# Shaping an antibody Fv against an InsO family transposase

Our target is a transposase InsO family protein from Paracoccaceae, possibly a single domain of it: MVLPDGPNQRWSLDFVSDALTDGRRFRILAVVDDFSRENLVLVADTSLSGHRVARELDKVTAERGMPKTIVSDNVLCAE

Our starting binder is an antibody Fv, made of a VH and a VL chain: VH: QVQLQQPGAELVKPGASVKLSCKASGYVFTVSYMHWVKQRPGRGLEWIGRIFPWIGQTAYNEKFKSKATLTVDKPSSTAYMALSSLTSADSAVYYCARTDIFSPDEHLYWGQGTTLTVSS VL: QAVVTQESALTTSPGETVTLTCRSSTGAVTTGNYANWVQEKPDHLFTGLIGGTSYRSPGVPARFSGSLIGDKAALTITGGQTEDEAIYFCALRYSSIWVFGGGTKLTVL

A model of the two together, with the target as the first chain:
Amino acid sequence: MVLPDGPNQRWSLDFVSDALTDGRRFRILAVVDDFSRENLVLVADTSLSGHRVARELDKVTAERGMPKTIVSDNVLCAE
Amino acid sequence: QVQLQQPGAELVKPGASVKLSCKASGYVFTVSYMHWVKQRPGRGLEWIGRIFPWIGQTAYNEKFKSKATLTVDKPSSTAYMALSSLTSADSAVYYCARTDIFSPDEHLYWGQGTTLTVSS
Amino acid sequence: QAVVTQESALTTSPGETVTLTCRSSTGAVTTGNYANWVQEKPDHLFTGLIGGTSYRSPGVPARFSGSLIGDKAALTITGGQTEDEAIYFCALRYSSIWVFGGGTKLTVL
């Protein structure tokens, strides 16, 4: 796997589902810069809507600038 | 609620180019994948590619890399597919379809398709 | 390029259970292929049924289920109904691209 040669070249976007001790489910949005390994976004919520994700992505790009690419292990039906 | 609006038909001449549109509403356009699919009579479905509108990142079926170009206009929530150097083999119904990047519990939502006819 | 193969046609009756299969030319279908099942009804009405092998889309009747059986992806309709007469497509992901099968015409008599 070829790593990028500097920050803000490639961001990895990941979604993780997990359960609270009371059985409710929550989702985690993680965005990592593949060069620096920095967690640019790490948000956990029981409701992680498209509006929330759009806000978090807009917020981080306002602070850091736009990446050249985003990598996500996504499907026709998101997992 | 989710709607993908496509023109019903397009008629073009061989050798020309066309830009097919897909106007989205009822969801957050920028953070969902938009896919494009080709259906010829009796030949099933072919996946052309997809775009992530927030950054404009694309992935293509190799068969279509020299034929199709996917773009978006974020302010109008509209996805586009440009098809170049049209031949009769490009005559088909073309669908846009949306997937959510978060969860498999949202179903794939399809547009009604645009019938493209390439004819002399 | 991978080829995804489905039965061309199947016939069932109301109340019967029918299983549609989806085979990959590259080997066994795994959860890493994120099998999707899509229903096409007349006038090009497409409905996503199953994603990620087994996840039913919201609003899809419980009689539709997805699984892996042997080396294939499978769509099982338990207690099929007359409105289930349709064409069913599977799609498999290979890395970042998707390949559709040829579709199965299901007739319910």

The site we will look at includes a target helix running through Gly50 to Thr61, strand residues such as Phe15, Thr69 and Ile70, and the loop from Asn74 to Glu79. Numbering is sequential along each chain and follows no antibody scheme.

Every structure here, and every gain, loss or tie, is a computed estimate and not a measurement. We begin with a design that the prediction cannot place on the target with any certainty.

## 1. VH Phe102Ile and Glu106Gln

Our first candidate makes two replacements in CDR-H3, VH Phe102Ile and Glu106Gln, and it scores above the start. A definite pose appears, with Ile102 resting against target Phe15, Ser49 and Val53, a largely nonpolar patch that suits a hydrocarbon side chain. Gln106, which removes a negative charge, only grazes target Asn74. We cannot divide the credit, and both go forward in the current lead.

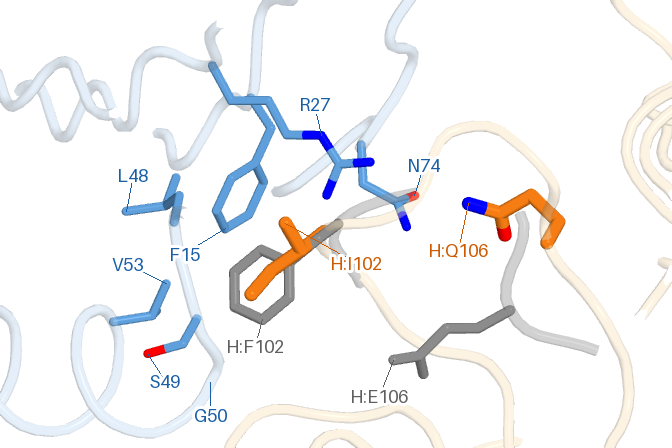
VH Phe102Ile and Glu106Gln near target Phe15, Ser49, Val53 and Asn74, with old side chains gray, new ones orange and target residues blue. Dashes in these pictures mark polar contacts in a single prediction; some don't hold up in repeat predictions, and the text doesn't count them.

## 2. VH Trp54Lys and Ile101Val

Next come VH Trp54Lys in CDR-H2 and Ile101Val in CDR-H3, and the pair scores far below the current lead. Trp54 lies against target Leu57, Thr61 and Ile70, and Ile101 against target Phe15. With the replacements, no reliable pose remains. Trading a broad ring for a charged chain while trimming another contact plausibly costs too much nonpolar surface.

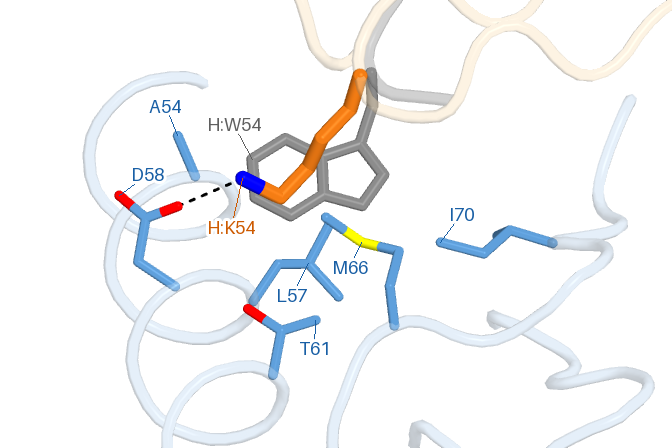
VH Trp54Lys, with target Leu57, Thr61 and Ile70.

## 3. VH Ile55Val

VH Ile55Val, in CDR-H2, comes out behind in the prediction. The isoleucine sits against target Met66, Pro67 and Thr69, whereas the valine version cannot be placed with confidence. Valine is one carbon smaller, and in this lead that little extra reach may help steady the loop.

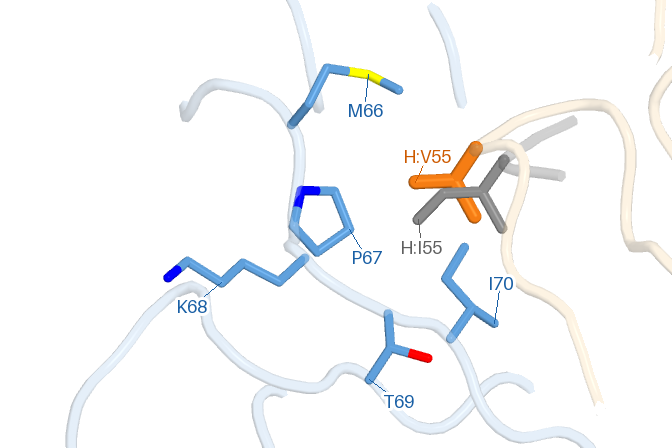
VH Ile55Val beside target Met66, Pro67 and Thr69.

## 4. VH Ile101Phe

With VH Ile101Phe, the candidate scores about level with the current lead. The ring keeps the contact with target Phe15 and extends to Leu13 and Ser72, while its backbone hydrogen-bonds to target Asn74. VH Ile55 also reaches target Ile70. So there is room for a larger side chain, but the added contacts bring no clear gain, and Ile101 stays.

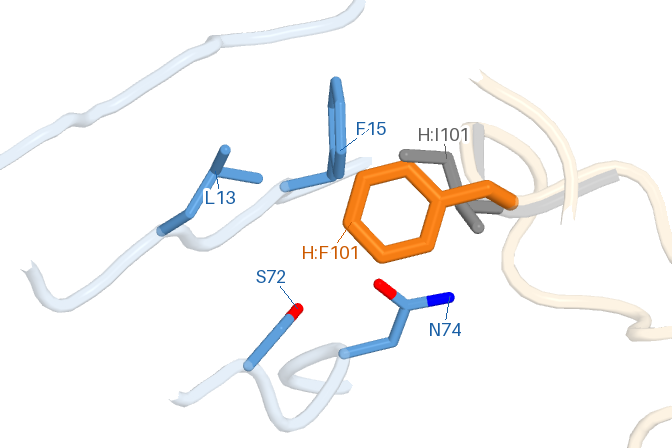
VH Ile101Phe among target Leu13, Phe15, Ser72 and Asn74.

## 5. VH Ile101Leu

VH Ile101Leu leaves the prediction essentially unchanged. Leucine has the same size as isoleucine with different branching, and it meets target Phe15 just as before. Elsewhere, VH Arg50 forms a salt bridge with target Asp73 and VH Ile55 touches target Ile70, neither to any evident benefit. We keep the current lead.

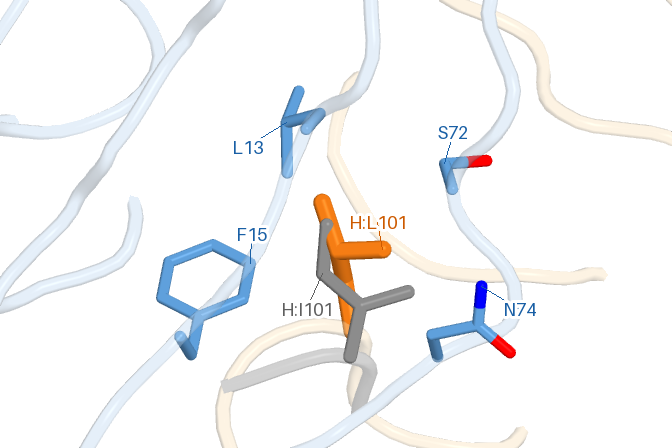
VH Ile101Leu, with target Phe15 and its neighbors.

## 6. VH Val31Leu and Tyr33Phe

In CDR-H1, VH Val31Leu together with Tyr33Phe comes out far behind. Val31 fits against Gly50, Val53 and Ala54 of the target helix, while Tyr33 only brushes target Ser72 and Asn74. After the change, the pose is uncertain. Glycine and alanine allow a close approach, so leucine may be too bulky, but we cannot rule out the lost tyrosine hydroxyl as a cause.

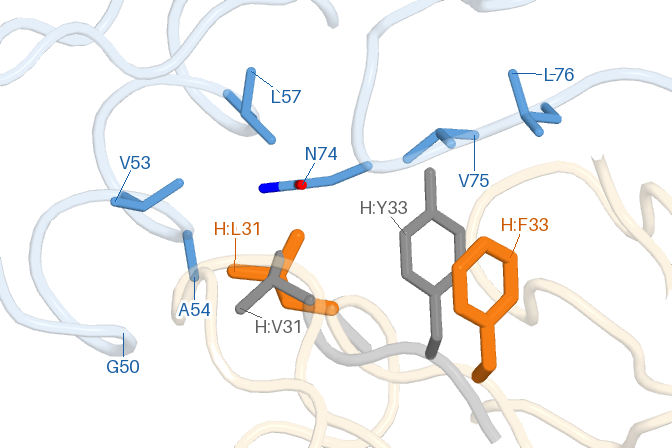
VH Val31Leu and Tyr33Phe, with target Gly50, Val53, Ala54 and Asn74.

## 7. VH Gln57Tyr and Ile102Glu

The candidate carrying VH Gln57Tyr and Ile102Glu scores far below the current lead and has no settled pose. In the lead, Gln57 of CDR-H2 touches target Thr69 and hydrogen-bonds to the backbone of target Ile70, which a tyrosine may be unable to reproduce. Glu102, meanwhile, would bring a charge to the patch around target Phe15 and Val53, where shedding water is likely costly. Either could explain the drop.

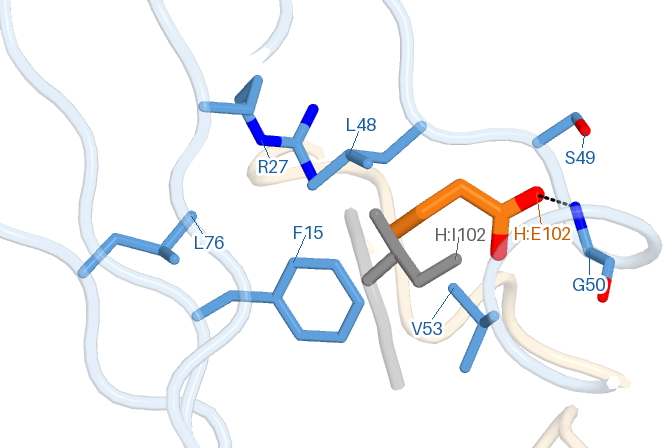
VH Ile102Glu near target Phe15, Ser49 and Val53.

## 8. VH Phe52Val

VH Phe52Val, in CDR-H2, scores below the current lead. The phenylalanine makes only glancing contact with target Ile70, yet without it the prediction finds no dependable pose. The contacts do not explain this; perhaps the ring supports the shape of its own loop.

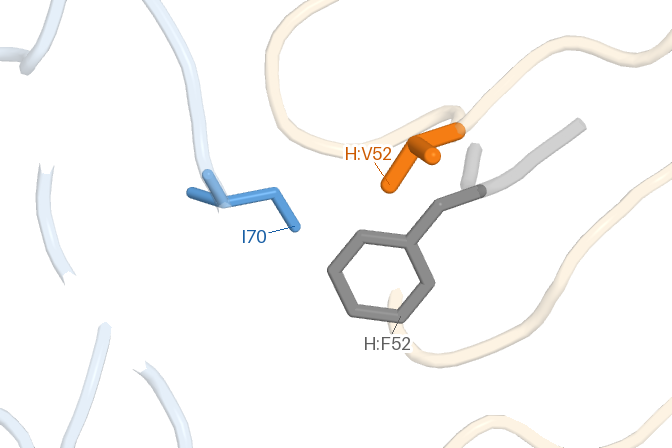
VH Phe52Val next to target Ile70.

## 9. VH Ile101Val

On its own, VH Ile101Val comes out behind. Where isoleucine lies against target Phe15, valine leaves the complex poorly defined. Since leucine and phenylalanine are tolerated, the position seems to need a minimum size. The loss is milder than in candidate 2, suggesting that Lys54 did additional harm there.

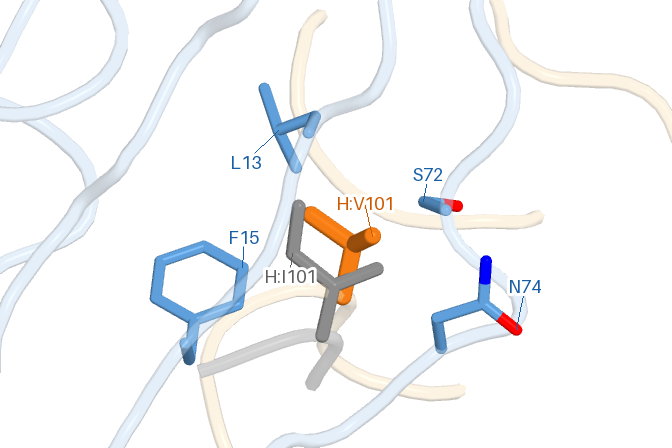
VH Ile101Val, with target Leu13, Phe15, Ser72 and Asn74.

## 10. VH Trp54Tyr

VH Trp54Tyr comes out ahead in the prediction and becomes the current lead. Tryptophan offered nonpolar contact with target Leu57, Thr61 and Ile70. Tyrosine lies against target Leu57 and Met66, and hydrogen-bonds to the Asp58 and Thr61 side chains and the backbone of Leu57 and Asp58. A ring tipped with a hydroxyl appears well matched to this partly oily, partly polar stretch of helix.

Nearby, VH Phe52 and Ile55 settle against target Ile70, and VH Tyr33 bonds to the backbone of target Ser72. VH Gln57 loses its bond to the Ile70 backbone.

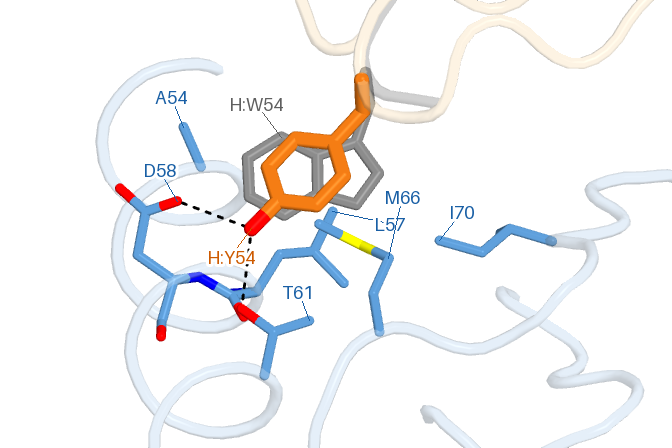
VH Trp54Tyr among target Leu57, Asp58, Thr61 and Met66.

## 11. VH Tyr54Arg and VL Tyr34Val

Combining VH Tyr54Arg with VL Tyr34Val, in CDR-L1, puts the candidate far behind. VH Tyr54 gives up its fit to the helix, VL Tyr34 gives up both packing and a hydrogen bond with target Asn74, and no trustworthy pose is left. Arginine could in principle pair with target Asp58, but nothing here supports that. With both rings removed together, neither replacement can take the blame alone.

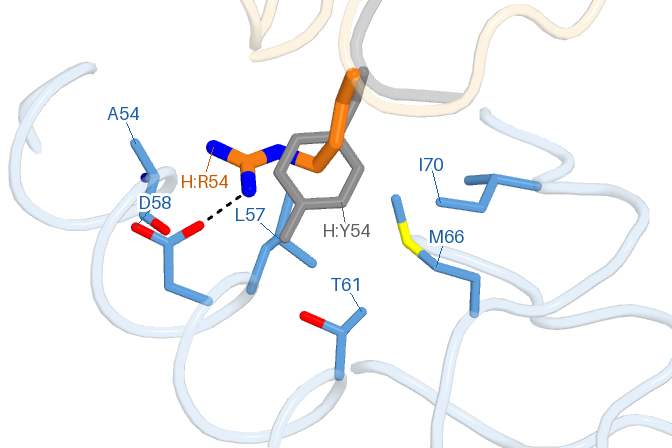
VH Tyr54Arg near target Leu57, Asp58 and Thr61.

## 12. VH Tyr54Trp, Ile101Leu and Ser103Tyr

Together, VH Tyr54Trp, Ile101Leu and Ser103Tyr roughly tie with the current lead. Trp54 covers target Leu57, Thr61, Met66 and Ile70, but of the tyrosine's hydrogen-bond partners it keeps only Asp58. Leu101 still meets target Phe15. In CDR-H3, Ser103 scarcely reached target Arg27 and Val75, whereas Tyr103 lies against Arg27 and bonds to the backbone of target Leu48.

VH Ile102 also reaches Leu48, and VH Gln57 regains its bond to the target Ile70 backbone. These additions may offset the return to tryptophan, but none of the replacements is kept.

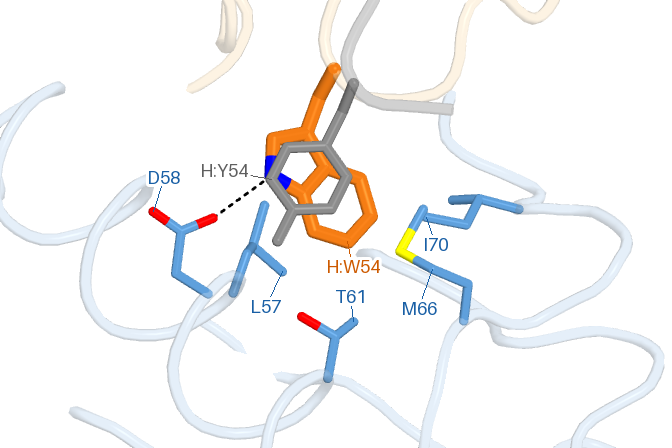
VH Tyr54Trp, with target Leu57, Asp58, Thr61, Met66 and Ile70.

## 13. VH Tyr33Leu

VH Tyr33Leu scores above the current lead and takes its place. The tyrosine touched target Ser72 and bonded to its backbone; leucine instead meets target Leu76. VH Phe52 joins it on Leu76, VH Ile101 contacts target Val75, and VH Gln57 bonds again to the target Ile70 backbone.

There are costs, as VH Ile55 leaves target Met66 and VL Arg93 loses its packing and backbone bond with target Asp73. The likely advantage is a nonpolar cluster around target Val75 and Leu76, which the smaller leucine may make room for.

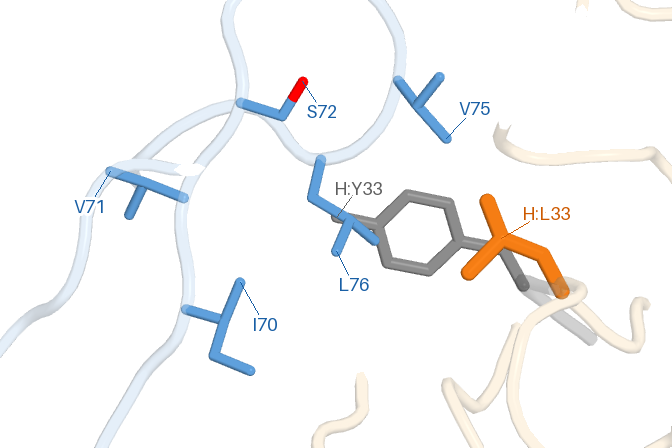
VH Tyr33Leu, with target Ser72, Val75 and Leu76.

## 14. VH Ile55Val

We see VH Ile55Val again, and this time it scores about the same as the current lead. Valine retains target Ile70 but loses Thr69, and VH Ile102 slips off target Ser49. The same replacement was a loss in candidate 3, so the interface may now be supported well enough elsewhere to tolerate it. Ile55 remains.

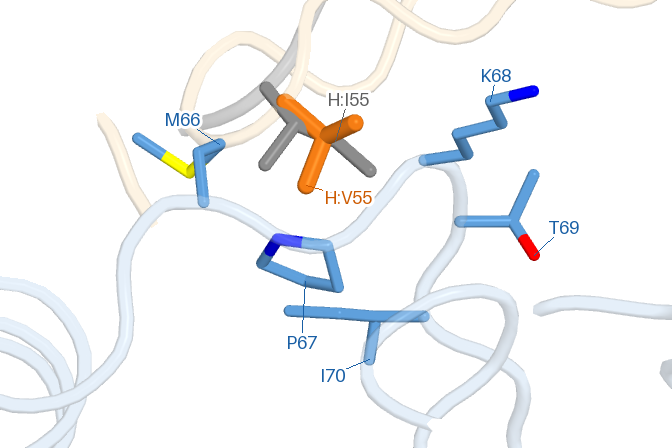
VH Ile55Val beside target Thr69 and Ile70.

## 15. VH Ile101Leu

In this newer background, VH Ile101Leu makes no appreciable difference. Isoleucine contacts target Val75, while leucine spans target Phe15, Val75 and Leu76. Once again, wider contact at this position fails to improve the prediction, and we keep isoleucine.

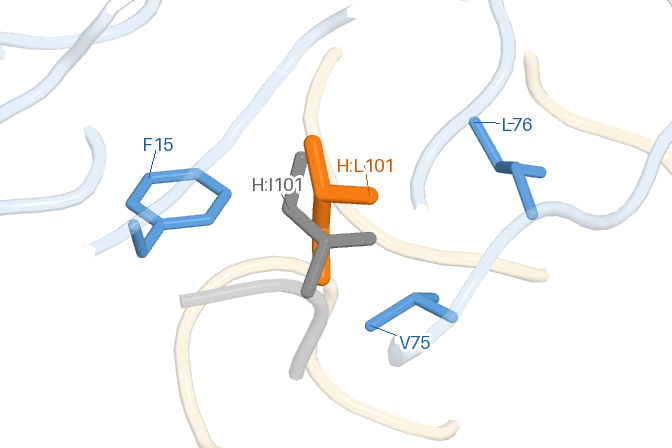
VH Ile101Leu among target Phe15, Val75 and Leu76.

## 16. VH Asp105Arg

VH Asp105Arg reverses a charge in CDR-H3, and the candidate comes out about even. Neither side chain keeps up any contact with the target, which probably explains why so drastic a chemical change matters so little. Asp105 stays.

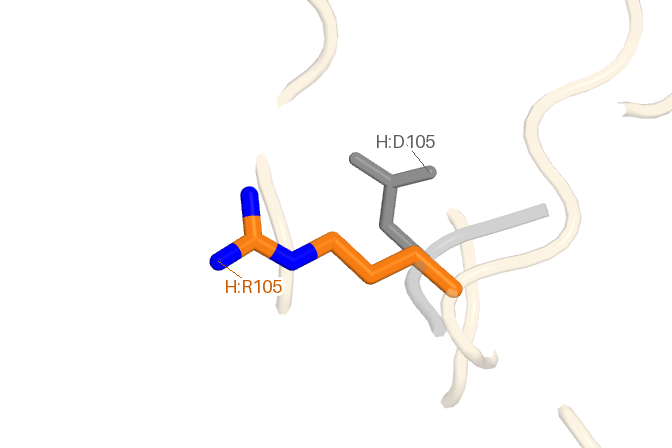
VH Asp105Arg, with no target residue close enough to be drawn.

## 17. VH Arg50Glu, Asp100Asn and Ile102Tyr

With VH Arg50Glu in CDR-H2, plus Asp100Asn and Ile102Tyr in CDR-H3, the candidate comes out ahead and becomes the current lead. Tyr102 keeps isoleucine's contacts with target Phe15, Ser49 and Val53, adds Gly50, and bonds through its backbone to target Arg27. Arg50 only skimmed target Leu76, Cys77 and Glu79, and Glu50 just grazes Cys77. Position 100 stays at the fringe of target Val75.

Elsewhere, VH Gln57 bonds to the target Cys77 backbone, and the backbone of VL Gly32 bonds to target Asn74. VH Gln106 trades its bond to the Asn74 backbone for packing against target Val75. Tyr102 shows the clearest direct change, but the credit belongs to the replacements as a group.

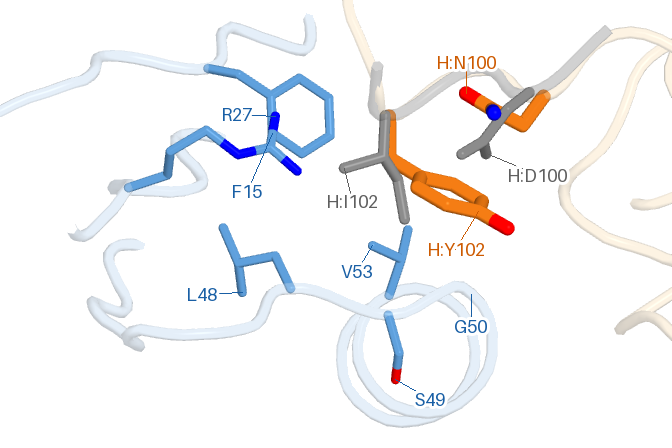
VH Ile102Tyr and Asp100Asn, with target Phe15, Arg27, Ser49, Gly50 and Val53.

## What this target wants from a binder

Candidate 17 is the best design overall, scoring far above the start with a confidently predicted interface. Its net replacements are VH Tyr33Leu, Arg50Glu, Trp54Tyr, Asp100Asn, Phe102Tyr and Glu106Gln.

Here is its sequence: VH: QVQLQQPGAELVKPGASVKLSCKASGYVFTVSLMHWVKQRPGRGLEWIGEIFPYIGQTAYNEKFKSKATLTVDKPSSTAYMALSSLTSADSAVYYCARTNIYSPDQHLYWGQGTTLTVSS VL: QAVVTQESALTTSPGETVTLTCRSSTGAVTTGNYANWVQEKPDHLFTGLIGGTSYRSPGVPARFSGSLIGDKAALTITGGQTEDEAIYFCALRYSSIWVFGGGTKLTVL

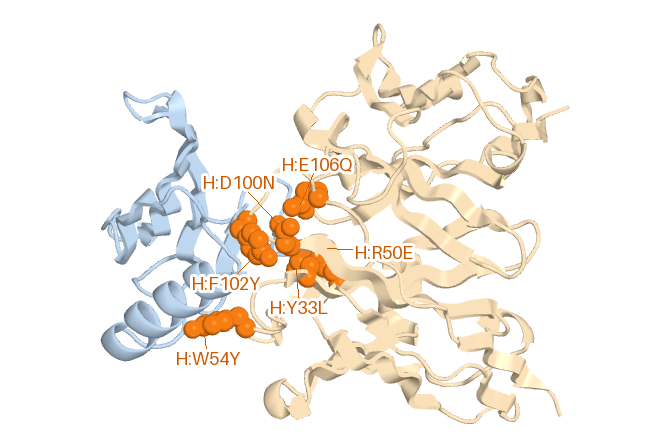
The whole final complex, with the target pale blue, the binder pale orange and side chains that differ from the start as orange spheres.

Along the target helix, the predictions favor tyrosine at VH 54, where a ring covers Leu57 and Met66 and hydrogen bonds reach Asp58 and Thr61. VH Val28 and Val31 supply compact nonpolar contacts near target Gly50. At VH 102, isoleucine or tyrosine covers target Phe15 and Val53, although neither was tested alone.

Around target Ile70, Val75 and Leu76, the predictions favor a nonpolar cluster: leucine at VH 33, phenylalanine at 52, isoleucine or, in the later background, valine at 55, and a hydrophobic side chain larger than valine at 101. Polar contacts frame it. VH Gln57 bonds to the target backbone, the backbone of VH Tyr60 bonds to target Glu79, and VL Gly32, Tyr34, Arg93 and Ser95 gather around target Asn74.

The clearest things to avoid are valines at VH 52 and 101. Charges at VH 54 or 102, leucine at VH 31, phenylalanine at VH 33, tyrosine at VH 57 and valine at VL 34 are also suspect, though each appears only in a losing pair. Above all, the predictions favor matching each side chain's size and polarity to its patch of target over simply adding contacts.